Target, a flavodoxin-like domain-containing protein from Bacillota: MKDVLCIYYSRTGKTKQAMEEVALALDAELVEITDGQDRSGFSGFMLSGMEAMRRSTRPLKPFETERNLENYRLVVLGTPVWAGRCSSVIRALLKRRGLEMKRVAYLLTRDSDKRYEEIYDQMDQYVSKPRIAAGSVRVGDVGYAFWRDKFIQEVKAFLG

Starting design, an 83-residue minibinder: VNEDELNEDDDDDKAEKFFKLMYKVYDDMLKKLAKKTGGKSTEEELEKYAINSLGEYVKKHGINKVKEDELKAYADKKVDEYQ

A model of the two together, with the target as the first chain:
């Protein structure tokens, strides 16, 4: 059984790609979550941004992990940035299950040069101990691999 | 604002400012719609109408050309049109 769990939500696949690469590098279990809301198209973009601004959430669809969340040494959370915040889907996970996570790390996927590092402190509010590492990456950007690898190395340093 | 949103003229600072404006107008629009309908429409119906109305305005004018006073006026018109 794996000691590290990677959980993510991805609207368009960029967060999925980043988290697949991170999970492979960490030899981690990888789980995608969703609330089942159709977020495609321009209407989906608008809905997602409005939900993030309101910090509103929807119930998550059931998902399975090989261990209870409290039994992983580390839970790595992957989220796109929506309107300067984490996605509503990852917020829902944090609100319901964040206190079950022993230690956490965050990976943000963004579409611009702004790194949104203030989101790390926002996510810390839902967990009992602050993140051990965090990263902000832009899939498709020339610096993507550098920032992805920097994050992986910070996590590996924690894991020893 | 996030993954896969492409706008040649925007960065995330512009997108964040855009959503702050849209949220302000959207929230006000929902309050007016709720008052007008007196609970006869579900929250989901009002949200859908508001999102579609504001999205229609943005598609017509472009993200970069949304002005607050014009958006508010359009939103008020759409509230008046709601049945």
């Amino acid at each position: 059984m794996k000691d590290v769990l990677c959980i993510y939500y991805s609207r368009t696949g960029k967060t999925k790609q980043a988290m697949e690469e991170v999970a492979l590098a960490l030899d981690a279990e990888l789980v995608e979550i969703t609330d089942g809301q159709d977020r495609s198209g321009f209407s989906g973009f608008m809905l997602s941004g409005m939900e993030a601004m309101r910090r509103s959430t929807r119930p998550l669809k059931p998902f399975e992990t090989e261990r209870n969340l409290e039994n992983y040494r580390l839970v790595v959370l992957g989220t796109p940035v929506w309107a300067g915040r984490c996605s509503s889907v990852i917020r829902a996970l944090l609100k319901r299950r964040g206190l079950e996570m022993k230690r956490v790390a965050y990976l943000l996927t963004r579409d611009s040069d702004k790194r949104y590092e203030e989101i790390y402190d926002q996510m810390d509010q839902y967990v009992s101990k602050p993140r051990i590492a965090a990263g902000s990456v832009r899939v498709g950007d020339v610096g993507y691999a550098f920032w992805r690898d920097k994050f992986i190395q910070e996590v590996k340093a924690f894991l020893g | 604002v996030n993954e896969d949103e492409l706008n040649e003229d925007d960065d995330d600072d512009k997108a964040e400012k855009f959503f702050k404006l849209m949220y302000k107008v959207y929230d006000d629009m929902l309050k007016k719609l709720a008052k007008k309908t007196g609970g006869k429409s579900t929250e989901e119906e009002l949200e859908k109408y508001a999102i579609n109305s504001l999205g229609e305005y943005v598609k017509k004018h472009g993200i970069n050309k949304v002005k607050e006073d014009e958006l508010k006026a359009y939103a008020d018109k759409k509230v008046d049109e709601y049945q």

The site centers on a helical stretch of the target, where F42, F45, M46, L47, M50 and M53 form a nonpolar surface that ends at R54. Binder helices 2 and 3 lie against it. All structures and outcomes here are computed predictions, untested by experiment. Each candidate edits the template, meaning the best binder so far.

## Candidate 1

Q: Binder Y23, in helix 2, rests against target M53 and R54. Does Y to F at position 23 weaken binding?

A: Yes, it is predicted to, and the edit is dropped. The candidate has no reliable modelled placement. Only a hydroxyl is removed, which suggests that the ring's polar tip matters beside target R54.

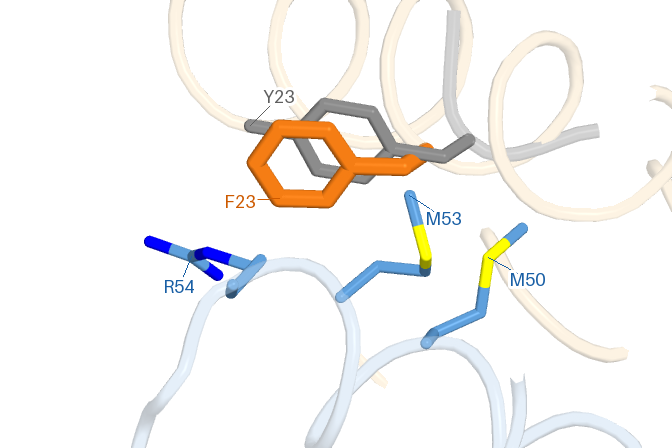
Y to F at position 23, with the old side chain gray, the new one orange, and target M50, M53 and R54 blue. Dashes in these pictures mark polar contacts in a single prediction; the discussion ignores those that don't recur across predictions.

## Candidate 2

Q: Binder N52, in helix 3, grazes target S43. What's the binding verdict on N to Q at position 52?

A: Indifferent: no real change is predicted, so the template stays. The longer amide finds no lasting partner. The binder shifts and its I63 replaces its K59 against target F42, perhaps an even trade.

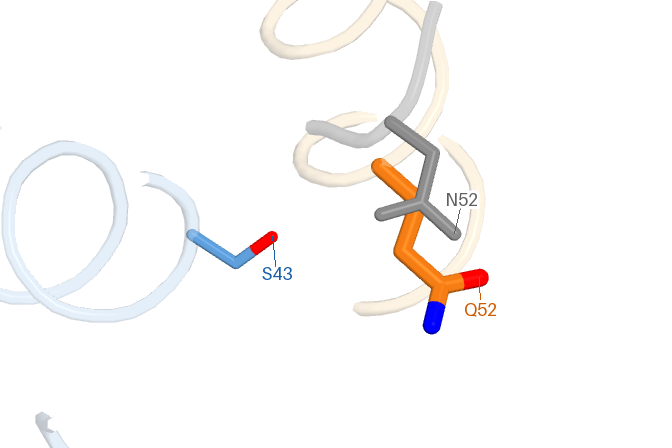
N to Q at position 52, beside target S43.

## Candidate 3

Q: Binder D12, in helix 2, only brushes target K114 and Y116. Does D to Y at position 12 strengthen or weaken the complex?

A: It is predicted to do neither and is not kept. In a shifted pose, the tyrosine lies against target R11, F45, S48 and W82, hydrogen bonding to R11, S48 and the G44 backbone. These added contacts leave the flat result unexplained.

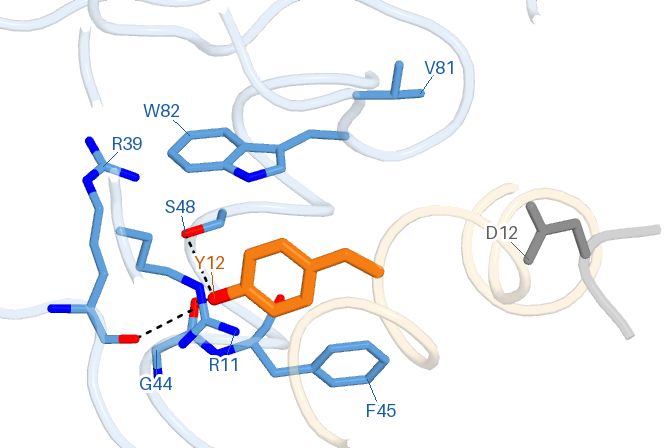
D to Y at position 12, with the old binder laid onto the new pose, near target R11, F45, S48 and W82.

## Candidate 4

Q: Binder G55, in helix 3, scarcely reaches target F42 and M46. If we introduce G to V at position 55, should we expect the binder to improve?

A: Yes, a large improvement is expected, and this becomes the template. Valine nestles against target F42, S43 and M46. It probably fills a nonpolar gap left by glycine, outweighing the loss of binder D27's salt bridge to target R54 and binder K59's contact with target F42.

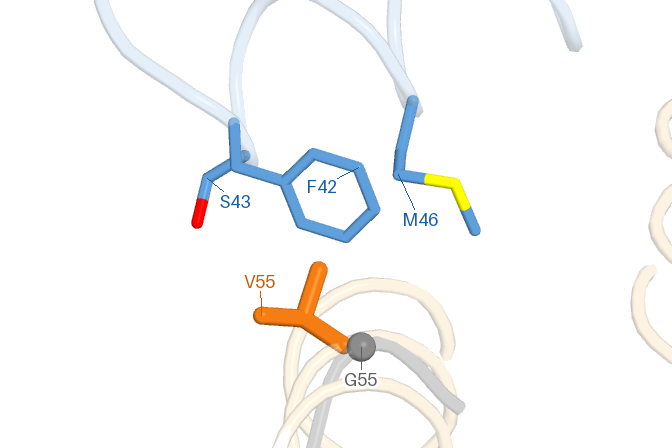
G to V at position 55, with target F42, S43 and M46.

## Candidate 5

Q: Binder L30, in helix 2, lightly touches target R54. Does L to V at position 30 weaken binding?

A: No, predicted binding looks unaffected, and the template keeps leucine. Valine makes no consistent contact, while binder K59 regains target F42 and binder I51 loses target M46. Position 30 seems too peripheral for this trimming to matter.

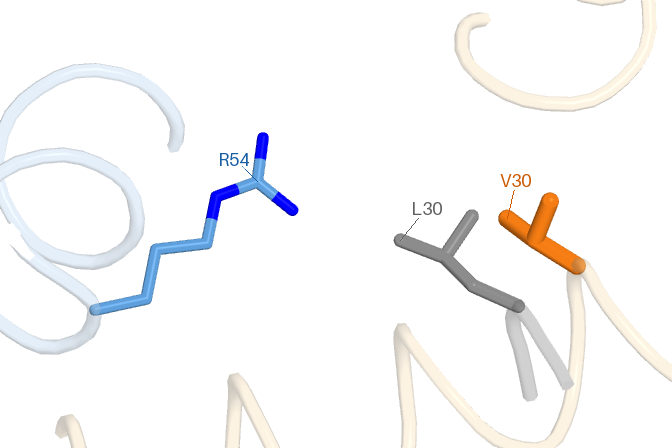
L to V at position 30, near target R54.

## Candidate 6

Q: Binder V55 sits against target F42, S43 and M46. What's the binding verdict on V to N at position 55?

A: Unfavorable: much weaker binding is predicted, so valine stays. No dependable pose emerges. An amide probably gives up hydrogen bonds to water that this largely nonpolar patch cannot replace.

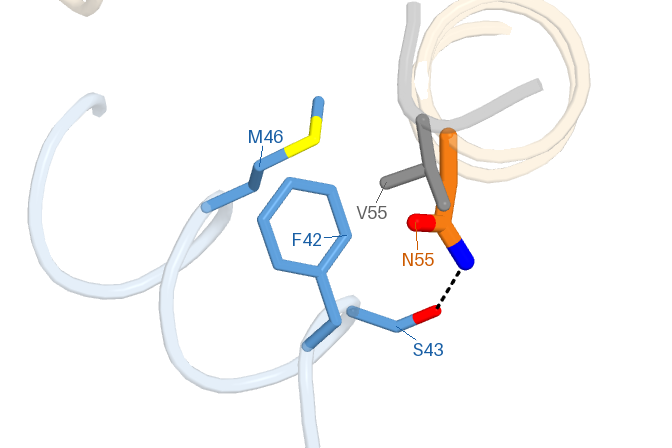
V to N at position 55, with target F42, S43 and M46.

## Candidate 7

Q: Binder F18, in helix 2, leans on target M46. Does F to L at position 18 strengthen or weaken the complex?

A: It greatly weakens the modelled complex and is discarded. The binder's placement becomes uncertain. Leucine is also nonpolar, so the ring's size and flat face, a good partner for methionine sulfur, are probably what count.

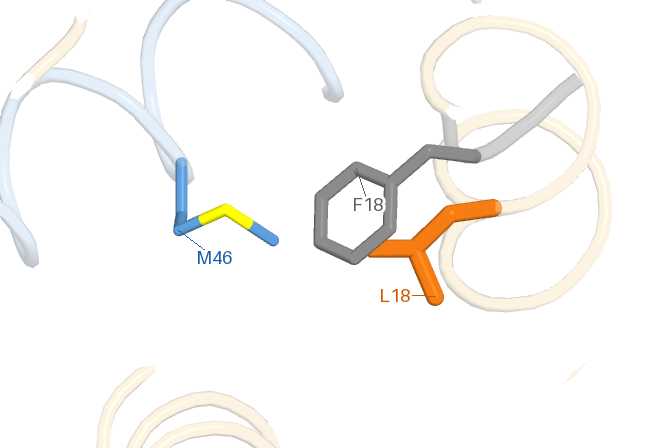
F to L at position 18, beside target M46.

## Candidate 8

Q: Binder V55 still meets target F42, S43 and M46. If we introduce V to D at position 55, should we expect the binder to improve?

A: No, expect a steep decline; the template stands. As with asparagine, no convincing pose appears. Burying a charge against phenylalanine and methionine is likely to be costly.

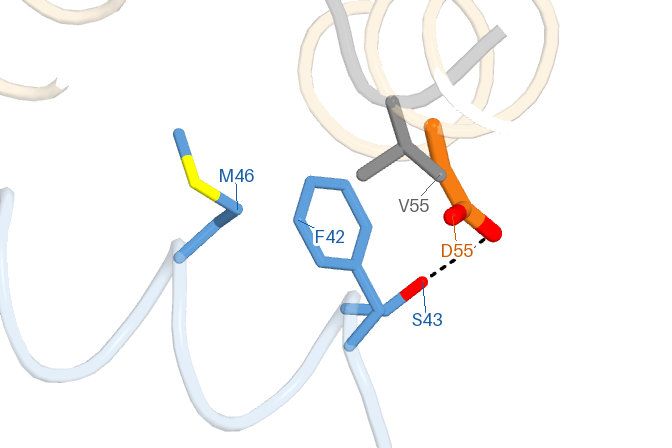
V to D at position 55, with target F42, S43 and M46.

## Candidate 9

Q: Binder I63, in a loop, contacts target F42. Does I to W at position 63 weaken binding?

A: Yes, predicted binding falls, and isoleucine stays. Tryptophan holds no stable contact with the target, perhaps because its bulky rings cannot fit where isoleucine sits.

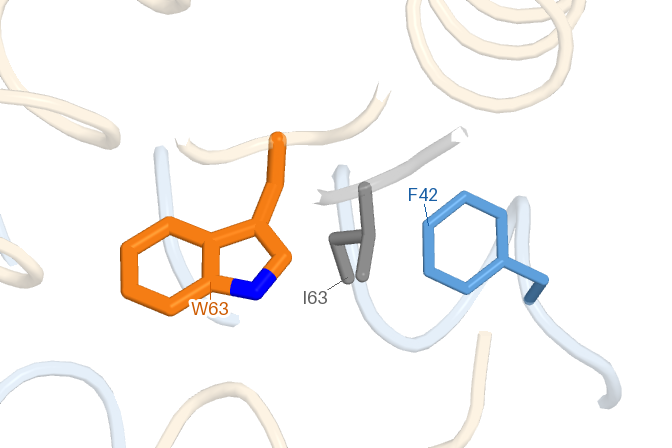
I to W at position 63, near target F42.

## Candidate 10

Q: Binder F19, in helix 2, lies against target F45, M46, G49, M50 and A83. What's the binding verdict on F to I at position 19?

A: Favorable: much stronger binding is predicted, and the edit joins V55 in the template. Isoleucine meets target F45, G49, M50 and M53. Binder F18 now reaches target F42 and F45, and binder D27 regains its salt bridge to target R54, although binder V1 and E3 lose contacts. The smaller side chain may let helix 2 seat more snugly.

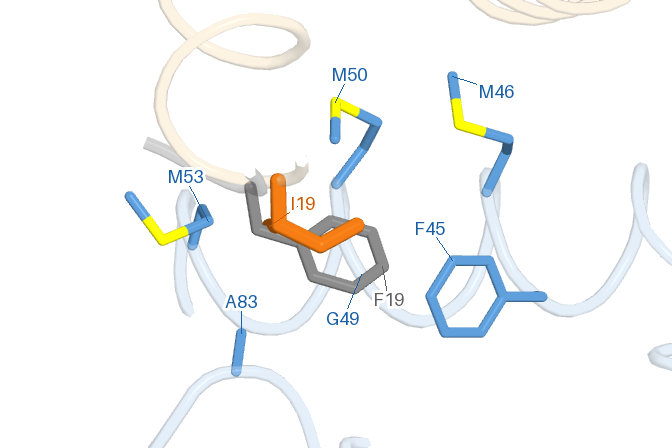
F to I at position 19, among target F45, M46, G49, M50, M53 and A83.

## Candidate 11

Q: Binder Y23 touches target M50, M53 and R54, and binder L54, in helix 3, touches target M46. Do Y to K at position 23 and L to V at position 54 together strengthen or weaken the complex?

A: They are predicted to weaken it sharply, and neither is kept. The binder cannot be placed with confidence. Both edits may remove nonpolar packing, but this candidate alone cannot separate their effects.

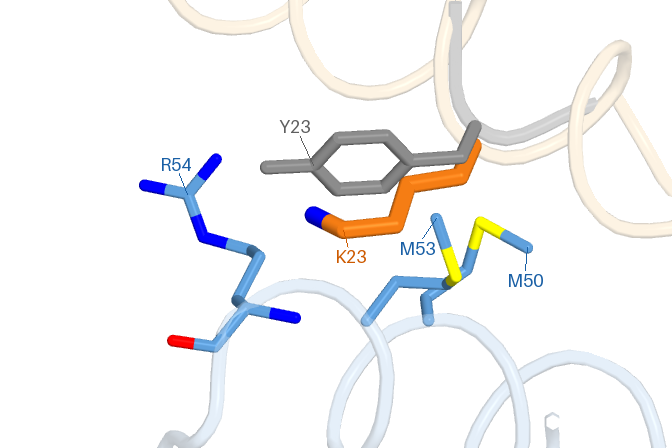
Y to K at position 23, with the candidate laid onto the earlier pose, near target M50, M53 and R54.

## Candidate 12

Q: Binder L54 rests on target M46. If we introduce L to I at position 54, should we expect the binder to improve?

A: No, expect a decline, so leucine remains. Isoleucine still meets target M46, and the contacts do not explain the difference. Branching next to the backbone may suit this helical position less well.

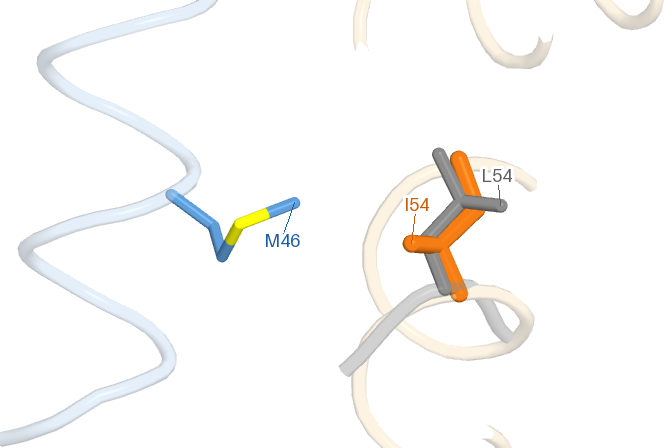
L to I at position 54, beside target M46.

## Candidate 13

Q: Binder E47, in helix 3, skims target R54. Does E to N at position 47 weaken binding?

A: No, computed binding looks about the same, and the template is unchanged. Asparagine's contact is just as marginal. As the pose shifts, target R54 exchanges its salt bridge with binder D27 for a hydrogen bond with binder Y26, which may compensate.

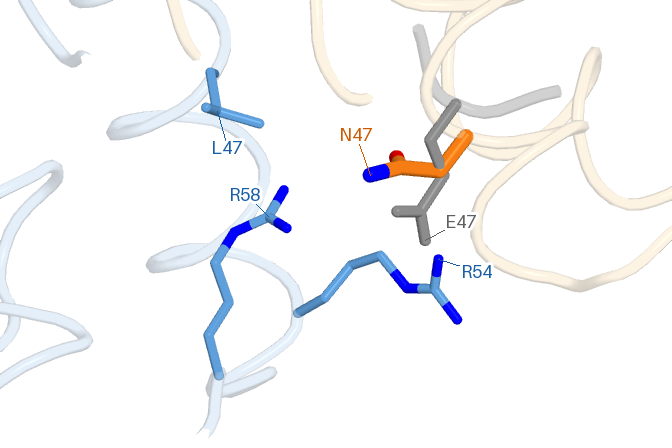
E to N at position 47, near target L47, R54 and R58.

## Candidate 14

Q: Binder Y23 spans target M50, M53 and R54. What's the binding verdict on Y to K at position 23 alone?

A: Unfavorable: far weaker binding is predicted, and tyrosine stays. Again no trustworthy pose emerges, so this edit could by itself account for candidate 11. Lysine probably sacrifices the ring's packing on the methionines while bringing a positive charge near target R54.

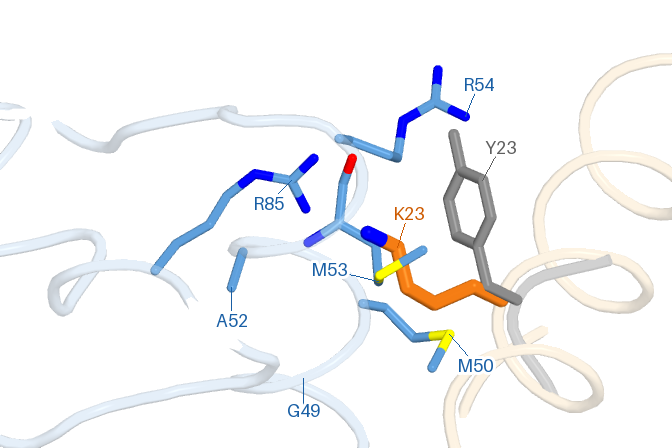
Y to K at position 23, with the candidate laid onto the earlier pose, near target M50, M53, R54 and R85.

## Candidate 15

Q: Binder L54 remains against target M46. Does L to T at position 54 strengthen or weaken the complex?

A: It weakens the modelled complex and is set aside. Threonine hardly reaches target M46, and binder I19 loses target M50. Shorter, more polar and branched like isoleucine, threonine seems a poor stand-in for leucine.

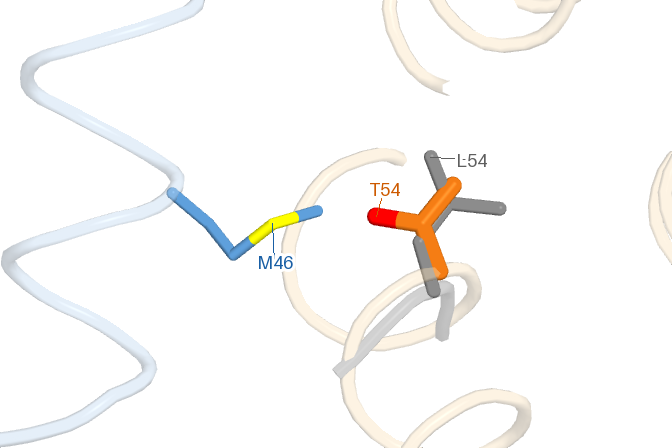
L to T at position 54, beside target M46.

## Candidate 16

Q: Binder N7, in helix 1, has no regular target partner, and binder D10, in a loop, just grazes target R138. If we introduce N to Y at position 7 and D to F at position 10, should we expect the binder to improve?

A: Yes, improvement is expected, and both edits enter the template. The tyrosine lies against target G41, F42 and F45 and hydrogen bonds to the G41 backbone, while the phenylalanine meets target F45. Binder D11 also gains target S112, and binder D12 gains target V81 and R110. The rings plausibly cover more of the nonpolar surface, though neither edit can be credited separately.

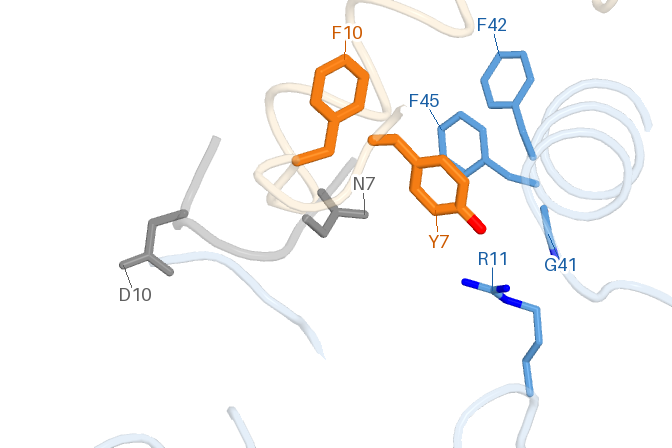
N to Y at position 7 and D to F at position 10, with the old binder laid onto the new pose, near target R11, G41, F42 and F45.

## What the target wants

The best design is candidate 16, which carries Y7, F10, I19 and V55 and is predicted to bind far better than the start.

Final design: VNEDELYEDFDDDKAEKFIKLMYKVYDDMLKKLAKKTGGKSTEEELEKYAINSLVEYVKKHGINKVKEDELKAYADKKVDEYQ

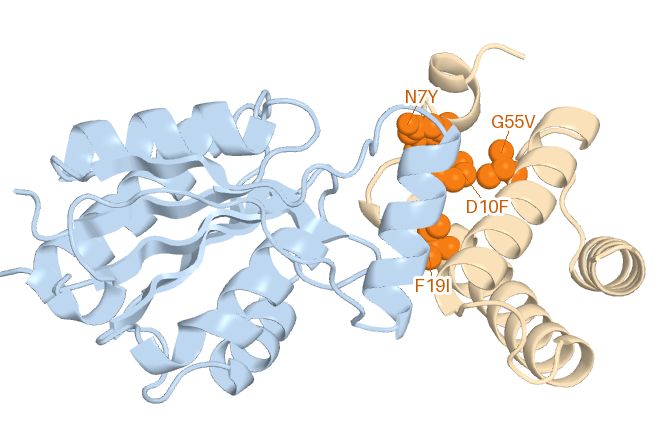
The final complex, with the target pale blue, the binder pale orange, and side chains that differ from the start as orange spheres.

The predictions favor closely fitted nonpolar side chains along the target helix from F42 to M53. On the binder, that means valine at 55 and phenylalanine at 18 against target F42 and M46, leucine at 54 on target M46, and isoleucine at 19 over target G49. Aromatic rings at binder positions 7 and 10, tested only together, extend the cover around target F45.

Toward the edges, the modelled interface turns more polar. Tyrosine is favored at binder position 23, beside the salt bridge from binder D27 to target R54. Binder D12 hydrogen bonds to the backbone of target D111, and binder E16 hydrogen bonds to target Y116.

In the binder, the predictions disfavor glycine, asparagine or aspartate at 55, lysine or phenylalanine at 23, leucine at 18, isoleucine or threonine at 54, and tryptophan at 63. They appear to reward matching shape and polarity more than added bulk or added contacts.